# Side-chain changes in a minibinder against fluoroacetyl-CoA thioesterase

The target is a bacterial fluoroacetyl-CoA thioesterase.

Target sequence: MKNKLQEGMFVEKRIQTTQEMAASRFHESSPRVLSTPSLITFVQTTCADLMAPFLEKGEMAVSTRIEMNHLASTPIGMTVTIKAEIIKIEDKRIYFKVEAFDEVEKIASGYNDMYIIDEERFERGIKRKLTGVKKNHSGY

Starting minibinder: SNLTPSATRSGNQVTVRIEQEVDEDDDDLEKVAPVIEVEEKSDDTLIVIGTDLNGEKKIYEVPIQQ

This is the structural model for those sequences.
């Protein structure tokens, strides 16, 4: 039978960090380091990537709750490994426990709760907003 | 409903919590903000953006508290 999402499913994703992912914080004597927002984005995309093969046509996954404990700094240029596991499923809500590691140590732990939504409905909402903005700003 | 984002710093550690209550008994999904994006405004402030199913955005400036 066809695959479906199940508790205990796990994914590991490696991501090369680049200068665009660096925190704005700068210390002249220290290397640039991975920003907390970029780390959260990696977690979100890693969880979504695990879910993607199991979604029906027209579905997409988005975060509805995030808790992220960013425990250690990672110099830009290092590889980060995201480990994500489905620990609970409630209908369209998929609960992930996540950990992150750089080449030296554990750098994060937390949770990312995902929700399955209708992609077409979401895209219609975005398009409606863009059409309204164009009409209002054109000055007619 | 609204997001309740918060962030704290202790030494080199940063904790970010972003929650939204989904009304479990309510069919009013249009008020859910299921798309969450996080950006950096500065070294002590994050921007959290929630986009609902109608494409409406709420933008939060979130100080990273000690």
């Amino acid at each position: 039978m066809k695959n479906k999402l199940q508790e205990g499913m796990f994914v590991e994703k490696r991501i090369q960090t680049t200068q665009e992912m660096a925190a704005s914080r700068f210390h002249e004597s220290s290397p640039r380091v991975l920003s907390t927002p970029s780390l959260i984005t990696f977690v979100q995309t890693t969880c979504a990537d695990l879910m993607a093969p199991f979604l029906e046509k027209g579905e997409m996954a988005v975060s509805t709750r995030i808790e992220m404990n960013h425990l250690a700094s990672t110099p830009i240029g290092m590889t980060v490994t995201i480990k994500a596991e489905i620990i609970k499923i409630e209908d369209k809500r998929i609960y992930f426990k996540v950990e992150a590691f750089d080449e030296v140590e554990k750098i994060a732990s937390g949770y990312n709760d995902m929700y399955i939504i209708d992609e077409e409905r979401f895209e219609r909402g975005i398009k409606r907003k863009l059409t309204g903005v164009k009409k209002n700003h054109s000055g007619y | 409903s609204n997001l309740t984002p918060s962030a704290t710093r202790s030494g080199n550690q940063v904790t970010v919590r972003i929650e939204q209550e989904v009304d479990e008994d309510d069919d009013d999904l249009e008020k859910v903000a299921p798309v969450i994006e996080v950006e950096e405004k500065s070294d002590d402030t994050l921007i959290v953006i929630g986009t609902d199913l109608n494409g409406e955005k709420k933008i939060y400036e979130v100080p990273i508290q000690q």

All structures and binding outcomes here come from computation, not from experiment.

## 1. Ser42Ala + Asp43Lys

This mutant was predicted to bind worse than the starting design, which remained the running best. The binder's loop residue Asp43 had lain against target Arg25, its backbone hydrogen-bonded to Ser24. Lysine gave up those contacts for one with target Phe26, while Ala42 lost a faint contact with Ser24. The paired substitutions left the cause uncertain.

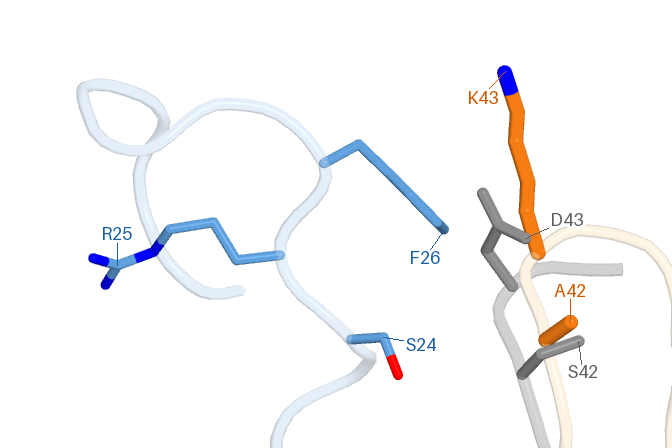
Asp43Lys and Ser42Ala beside target Ser24, Arg25 and Phe26, with old side chains gray, new ones orange and target residues blue. Only one of the repeated predictions is pictured each time, with dashes for its possible hydrogen bonds; the description keeps to bonds found in a majority of the models.

## 2. Ile18Ala + Glu40Arg

The pair scored far below the running best. In the binder's third strand, Glu40 had hydrogen-bonded to the side chain and backbone of target Ser24, whereas arginine only rested against Pro37. Ala18 kept the second strand's backbone bond to target Ile66. Losing the Ser24 bonds plausibly hurt, though shrinking residue 18 may also have mattered.

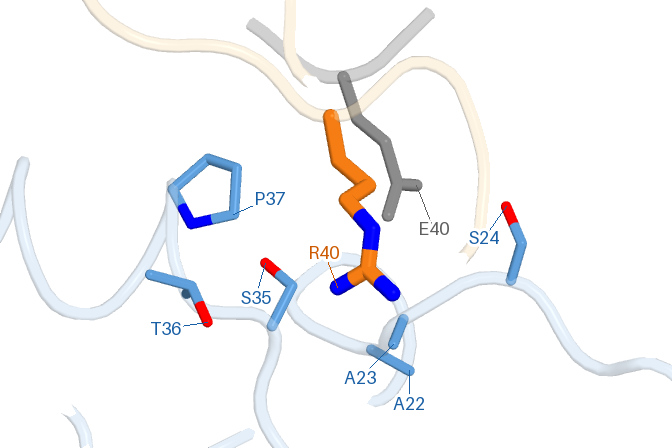
Glu40Arg near target Ala23, Ser24 and Pro37.

## 3. Val38Arg + Glu56Asn

A much weaker binder was expected from these substitutions, and the mutant could not be placed reliably on the target. Val38 had sat against the target's helical Pro37 and Ile40, while Glu56 had only grazed Lys129. A long, charged arginine probably suited that nonpolar patch poorly, but without a trustworthy structure this remained an inference.

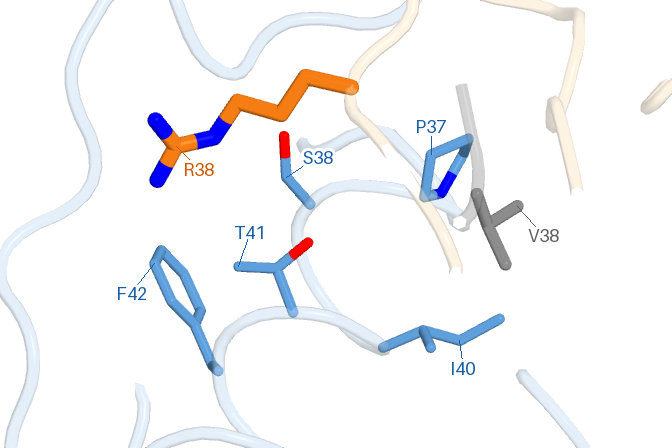
Val38Arg near target Pro37 and Ile40, with the mutant overlaid on the earlier design's pose.

## 4. Asn12Glu + Glu19Asp

Predicted binding was essentially unchanged, so the starting design stayed. Asp19, in the second strand, kept glutamate's contact with target Arg65 and added a salt bridge. Residue 12 remained at the fringe of target His70. An extra ion pair need not help, since its charges must give up some favorable contact with water.

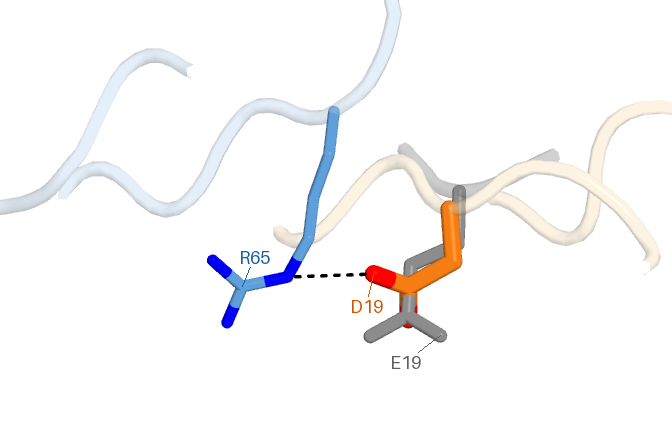
Glu19Asp beside target Arg65.

## 5. Ile36Ala + Glu56Gln

This combination was computed to be unfavorable. Ile36, in the third strand, had nestled against target Ser63, Thr64 and Ile66 and made a backbone hydrogen bond to Gln44. Alanine held no lasting contact, although neighboring binder Val35 took over the Gln44 bond. Gln56 lost only a marginal contact with target Lys129, making the missing isoleucine bulk the likelier cause.

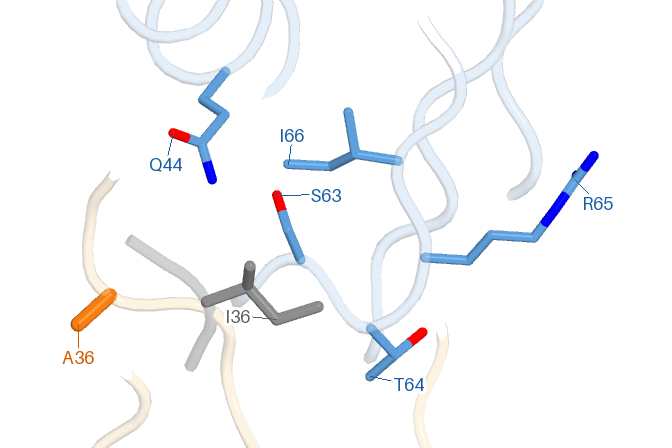
Ile36Ala near target Gln44, Ser63, Thr64 and Ile66.

## 6. Thr4Lys + Asp43Pro

The mutant was predicted to bind better and became the running best. Pro43 traded aspartate's backbone hydrogen bond for contact along target Ser24, Arg25 and Phe26, and its ring may have steadied the loop. Elsewhere, binder Gln20 reached target Thr64, and binder Glu30 formed a salt bridge with Arg121. Residue 4 had no stable target contact in either form, though an indirect effect was possible.

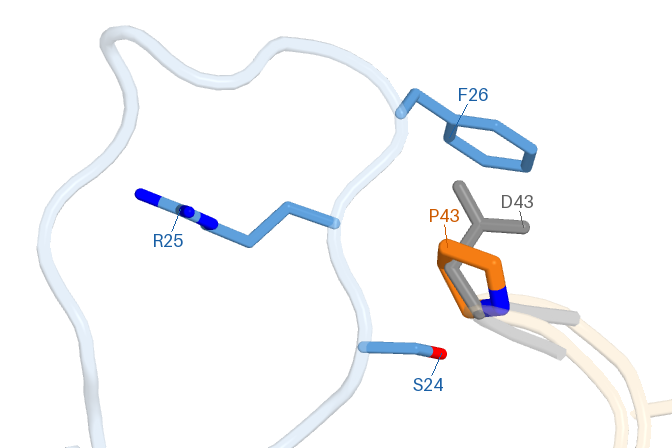
Asp43Pro alongside target Ser24, Arg25 and Phe26.

## 7. Ile36His + Glu40Leu

These substitutions scored below the new running best. His36 only brushed target Gln44, abandoning isoleucine's contacts with the target strand. Leu40 lay against target Ala23 and Pro37, but its hydrocarbon side chain could not hydrogen-bond to Ser24. Either loss could have explained the result.

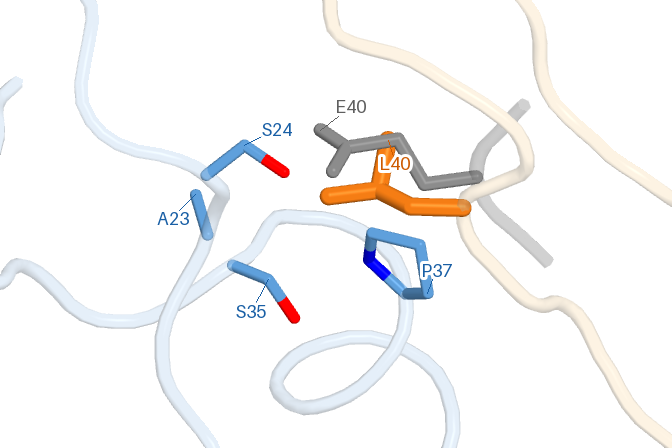
Glu40Leu near target Ala23, Ser24 and Pro37.

## 8. Val38Ala + Asp44Asn

Weaker binding was predicted for this pair. Ala38 still touched target Pro37 but no longer reached Ile40, suggesting that a methyl group was too small to cover the patch. In the binder's loop, Asn44 also had less contact with target Phe26 than aspartate had.

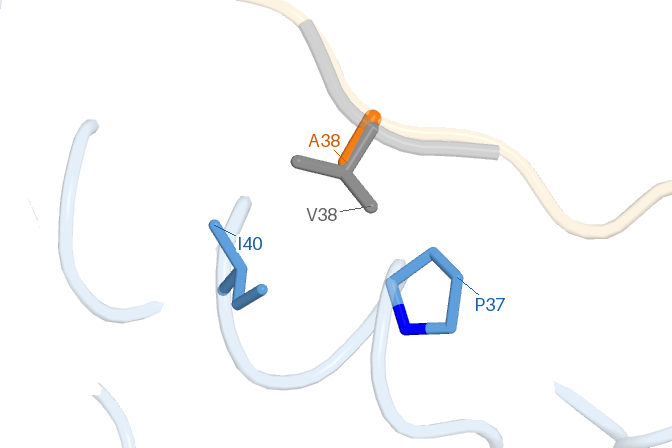
Val38Ala beside target Pro37 and Ile40.

## 9. Pro34Val + Glu39Arg

This mutant was expected to be a stronger binder, and both substitutions were carried forward. Pro34 had touched target Val62, Ile117 and Phe122, of which valine kept only Val62. Residue 39 stayed at the margin of target Pro37. The contacts did not explain the gain, although valine generally suits a strand better than proline and may have improved the binder's third strand.

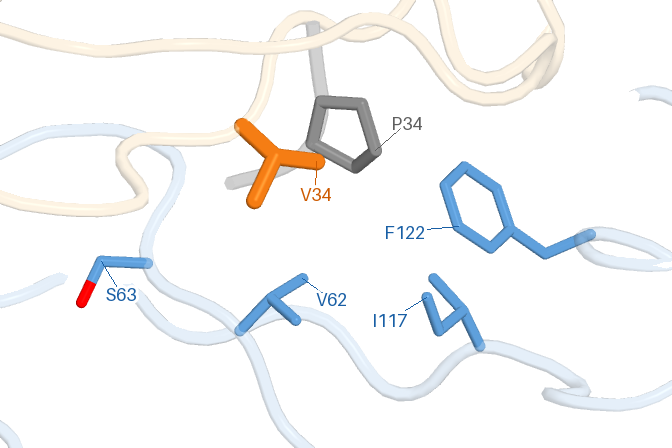
Pro34Val near target Val62, Ile117 and Phe122.

## 10. Val38Leu + Leu53His

The result scored level with the running best, which was retained. Leu38 covered target Pro37 and Ile40 as valine had, consistent with room for a somewhat larger nonpolar group. Loop residue 53 exchanged contact with target Ile117 for contact with Phe122 and a backbone bond to Ile126, with no net advantage.

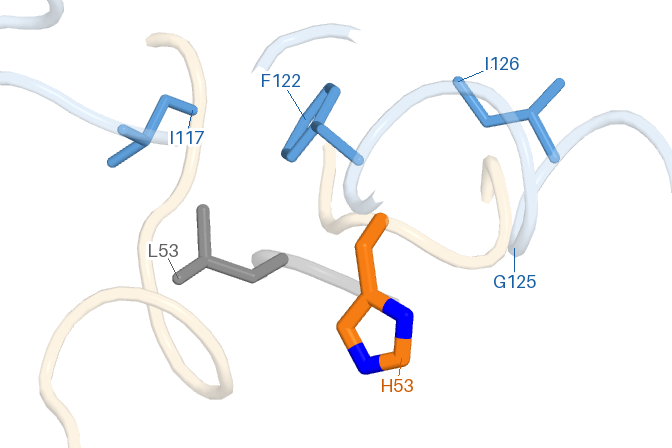
Leu53His near target Ile117, Phe122 and Ile126.

## 11. Glu40Ala + Glu56Asp

Together these were computed to be unfavorable. Ala40 lost glutamate's hydrogen bonds to target Ser24 and kept only a slight touch there and at Pro37. Asp56, in the fifth strand, gained a salt bridge with target Lys129, which apparently could not make up for the loss.

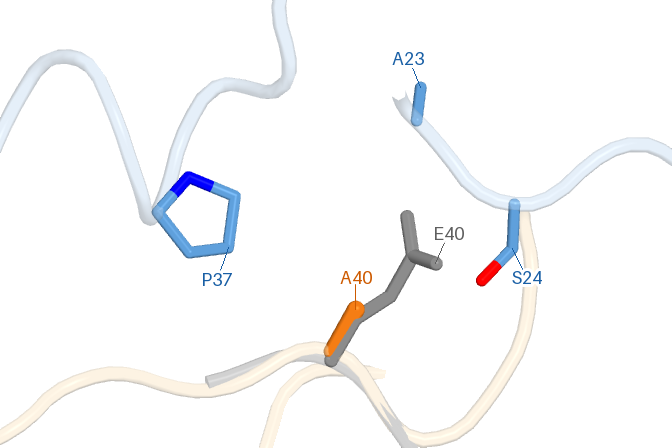
Glu40Ala near target Ala23, Ser24 and Pro37.

## 12. Thr51Leu + Gly55Trp

Predicted binding hardly moved, and neither substitution was kept. Gly55 had only skirted target Ile126 and Lys129, whereas tryptophan lay against Ile117 and Phe122. Leu51 lost threonine's light contact with Phe122. The new aromatic contact may have been offset by the cost of replacing a flexible glycine.

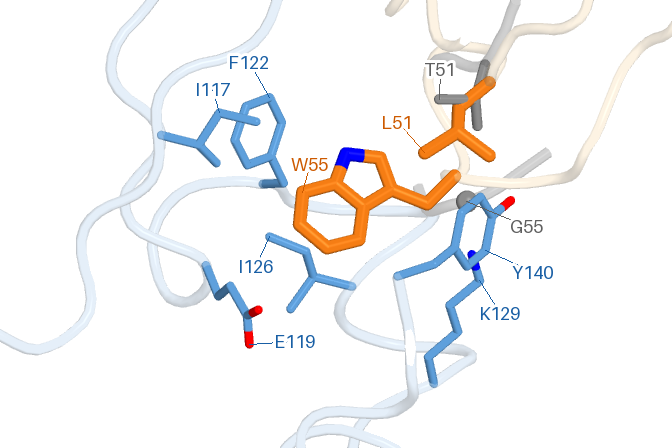
Gly55Trp and Thr51Leu near target Ile117, Phe122, Ile126 and Lys129.

## 13. Pro43Lys + Glu56Asp

This mutant was expected to bind about as well as the running best. Lys43 lay against target Arg25 in place of proline's contacts with Ser24 and Phe26, so like charges alone could not readily explain mutant 1. Asp56 made no lasting contact this time. Its tolerance here pointed to Glu40Ala as the likely liability in mutant 11.

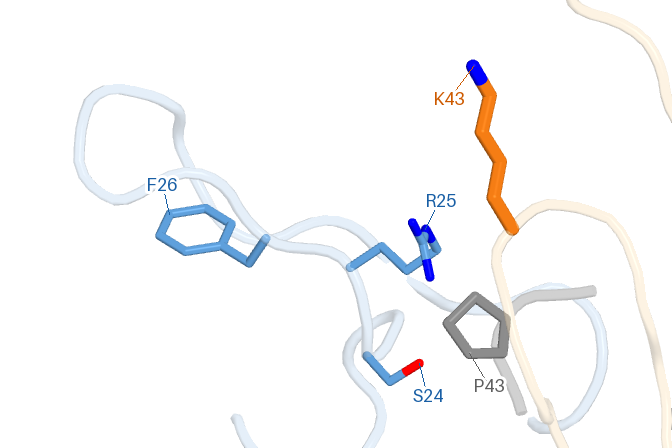
Pro43Lys beside target Ser24, Arg25 and Phe26.

## 14. Ile18Val + Glu40Gln

The pair was predicted to bind worse. Val18 preserved the backbone bond to target Ile66. Gln40 stayed against target Ser24 but made no hydrogen bonds to it, despite resembling glutamate in shape. A neutral amide is a weaker acceptor than a carboxylate, which may have mattered, as may the smaller side chain at 18.

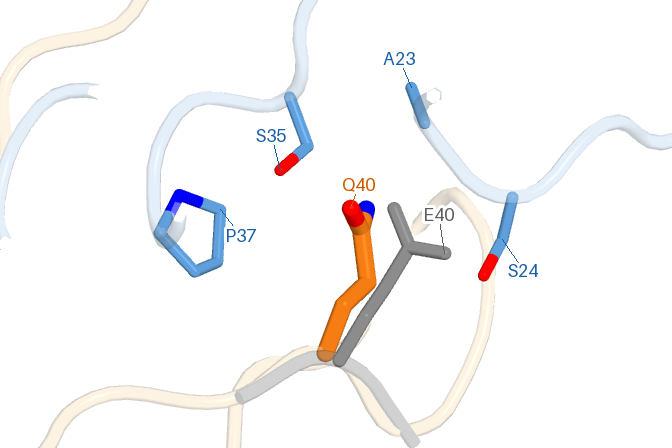
Glu40Gln near target Ala23, Ser24 and Pro37.

## 15. Ile18Leu + Glu40Lys

The computed effect was roughly neutral, leaving the running best in place. Lys40 lost the hydrogen bonds to target Ser24, while Leu18 added side-chain contact with Ile66 to its backbone bond. The binder also shifted, pairing its Asp27 with target Arg128 and bringing its Glu30 against Phe122. These gains may have compensated, suggesting that Glu40 was useful but not indispensable.

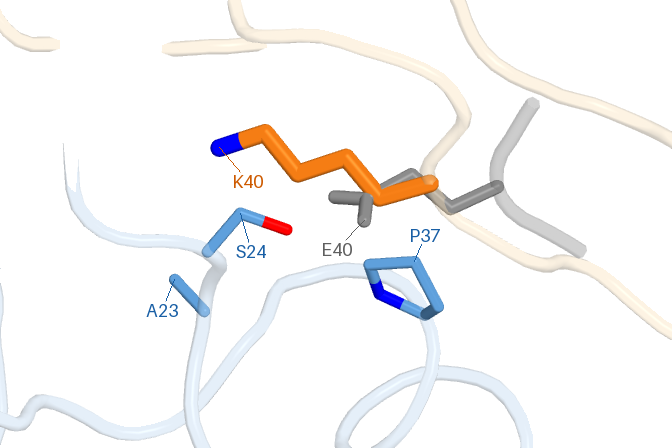
Glu40Lys near target Ala23, Ser24 and Pro37.

## 16. Arg39Val + Pro43Asp

This mutant scored above the running best and replaced it. The restored Asp43 gave up proline's contacts with target Ser24 and Phe26 but formed a salt bridge with Arg25, which it had lacked in the starting design. Val39, a good strand former, remained peripheral to target Pro37.

The binder also moved: its Glu24 engaged target Lys92 and Arg121 as its Glu30 released Arg121, and its Gln20 hydrogen-bonded to the backbone of Ser63. Since the Asp43Pro mutant had also been favorable, the value of aspartate probably depended on the surrounding sequence and pose.

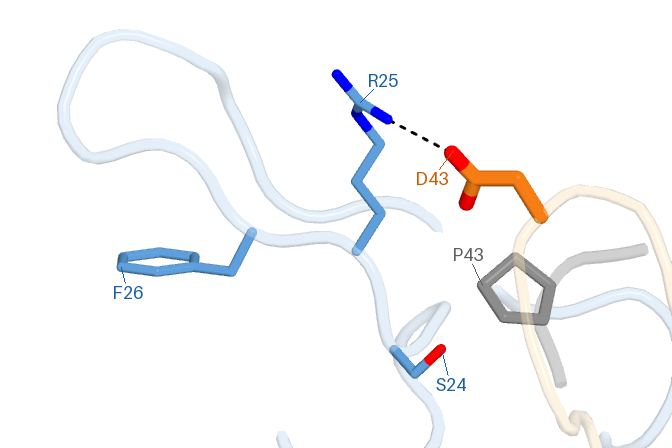
Pro43Asp beside target Ser24, Arg25 and Phe26.

## 17. Val14Leu + Leu53Phe

No appreciable change in binding was predicted, and the running best stood. Leu14 kept the backbone bond to target His70 and additionally reached Thr36. Phe53 lay against target Met60 and Phe122, just as leucine did in this pose. Both sites seemed to accept extra bulk without rewarding it.

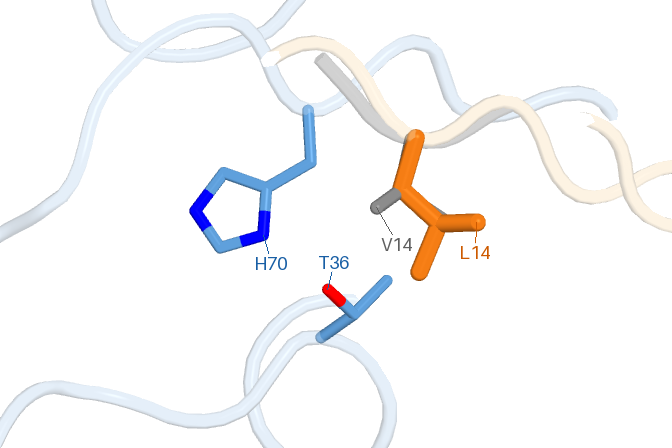
Val14Leu near target Thr36 and His70.

## 18. Leu29Val + Leu53Met

A weaker binder was expected from this combination. Val29 lost leucine's light contacts with target Ile117 and Phe122. Met53 kept Phe122 but exchanged Met60 for Ile117 and Arg121, while binder Glu24 lost its salt bridge and backbone bond to Arg121. Position 53 had tolerated other residues, so disturbance of that polar network was a plausible cause.

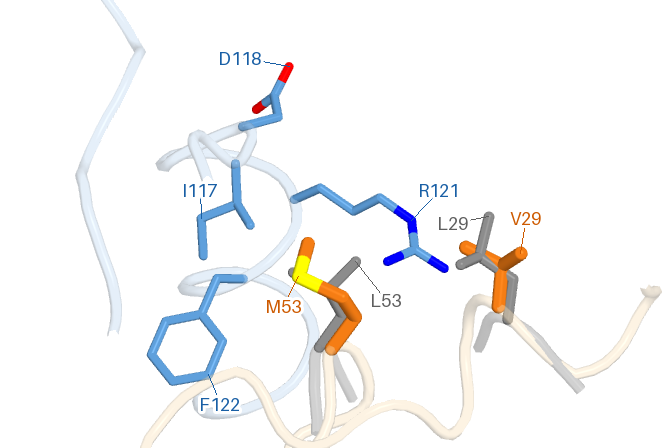
Leu53Met and Leu29Val near target Ile117, Arg121 and Phe122, with the old binder overlaid on the new pose.

## 19. Ile36Leu + Val38Ala

These substitutions were computed to be unfavorable. Leu36 kept the backbone bond to target Gln44 but touched Ser63 instead of Ile66, and Ala38 again fell short of target Ile40. Binder Glu24 also lost its salt bridge to Arg121. Poorer nonpolar coverage probably contributed, though Ala38 left leucine's own effect unresolved.

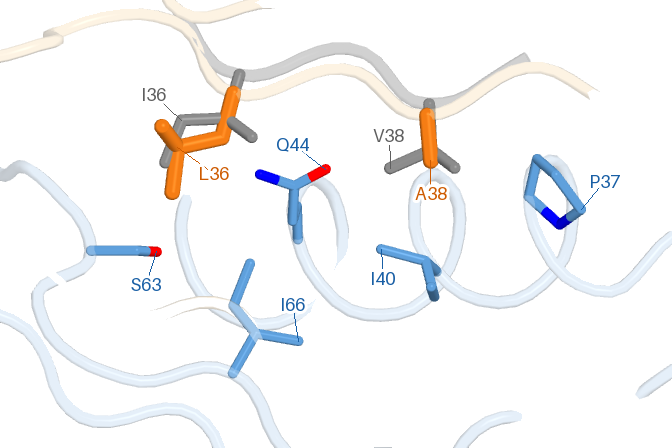
Ile36Leu and Val38Ala near target Pro37, Ile40, Gln44, Ser63 and Ile66.

## What the predictions favor against this target

The best design was mutant 16, predicted to bind far better than the start. Its net substitutions were Thr4Lys, Pro34Val and Glu39Val, with position 43 back at aspartate.

Final minibinder: SNLKPSATRSGNQVTVRIEQEVDEDDDDLEKVAVVIEVVEKSDDTLIVIGTDLNGEKKIYEVPIQQ

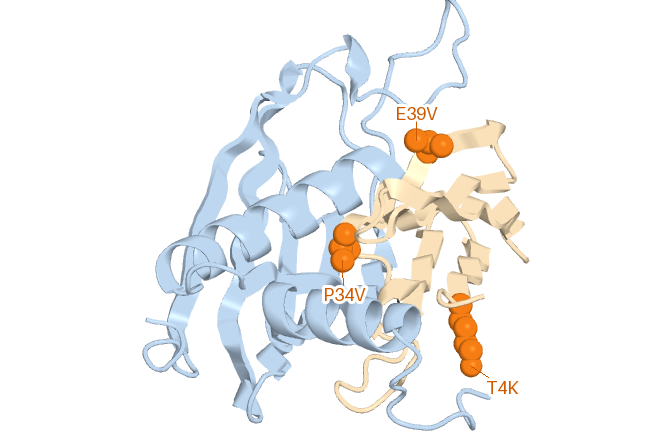
The whole final complex, with the target pale blue, the binder pale orange and side chains that differ from the start shown as orange spheres.

The modelled interface rested on strand pairing: binder Val14, Val16, Ile18 and Gln20 made backbone bonds to target His70, Met68, Ile66 and Thr64, with binder Arg17 forming a salt bridge to Glu67. Alongside, the predictions favored isoleucine at binder position 36 against target Ile66, and valine or leucine at 38 over Pro37 and Ile40. Valines at 34 and 39 arrived in favorable pairs, perhaps by supporting the strand, while leucine or phenylalanine at 53 covered target Met60 and Phe122.

Among polar contacts, the predictions favored glutamate at binder position 40 for hydrogen bonding to target Ser24. The best pose also placed acidic binder residues against basic target ones: Asp43 with Arg25, Glu24 with Lys92 and Arg121, Asp25 with Arg121, and Glu30 with Lys129.

The predictions argued against shrinking binder residues 36 or 38, putting arginine at 38, or removing Glu40 without compensation, although all of this evidence came from paired substitutions. Extra bulk or an added salt bridge at the edges did not reliably improve predicted binding.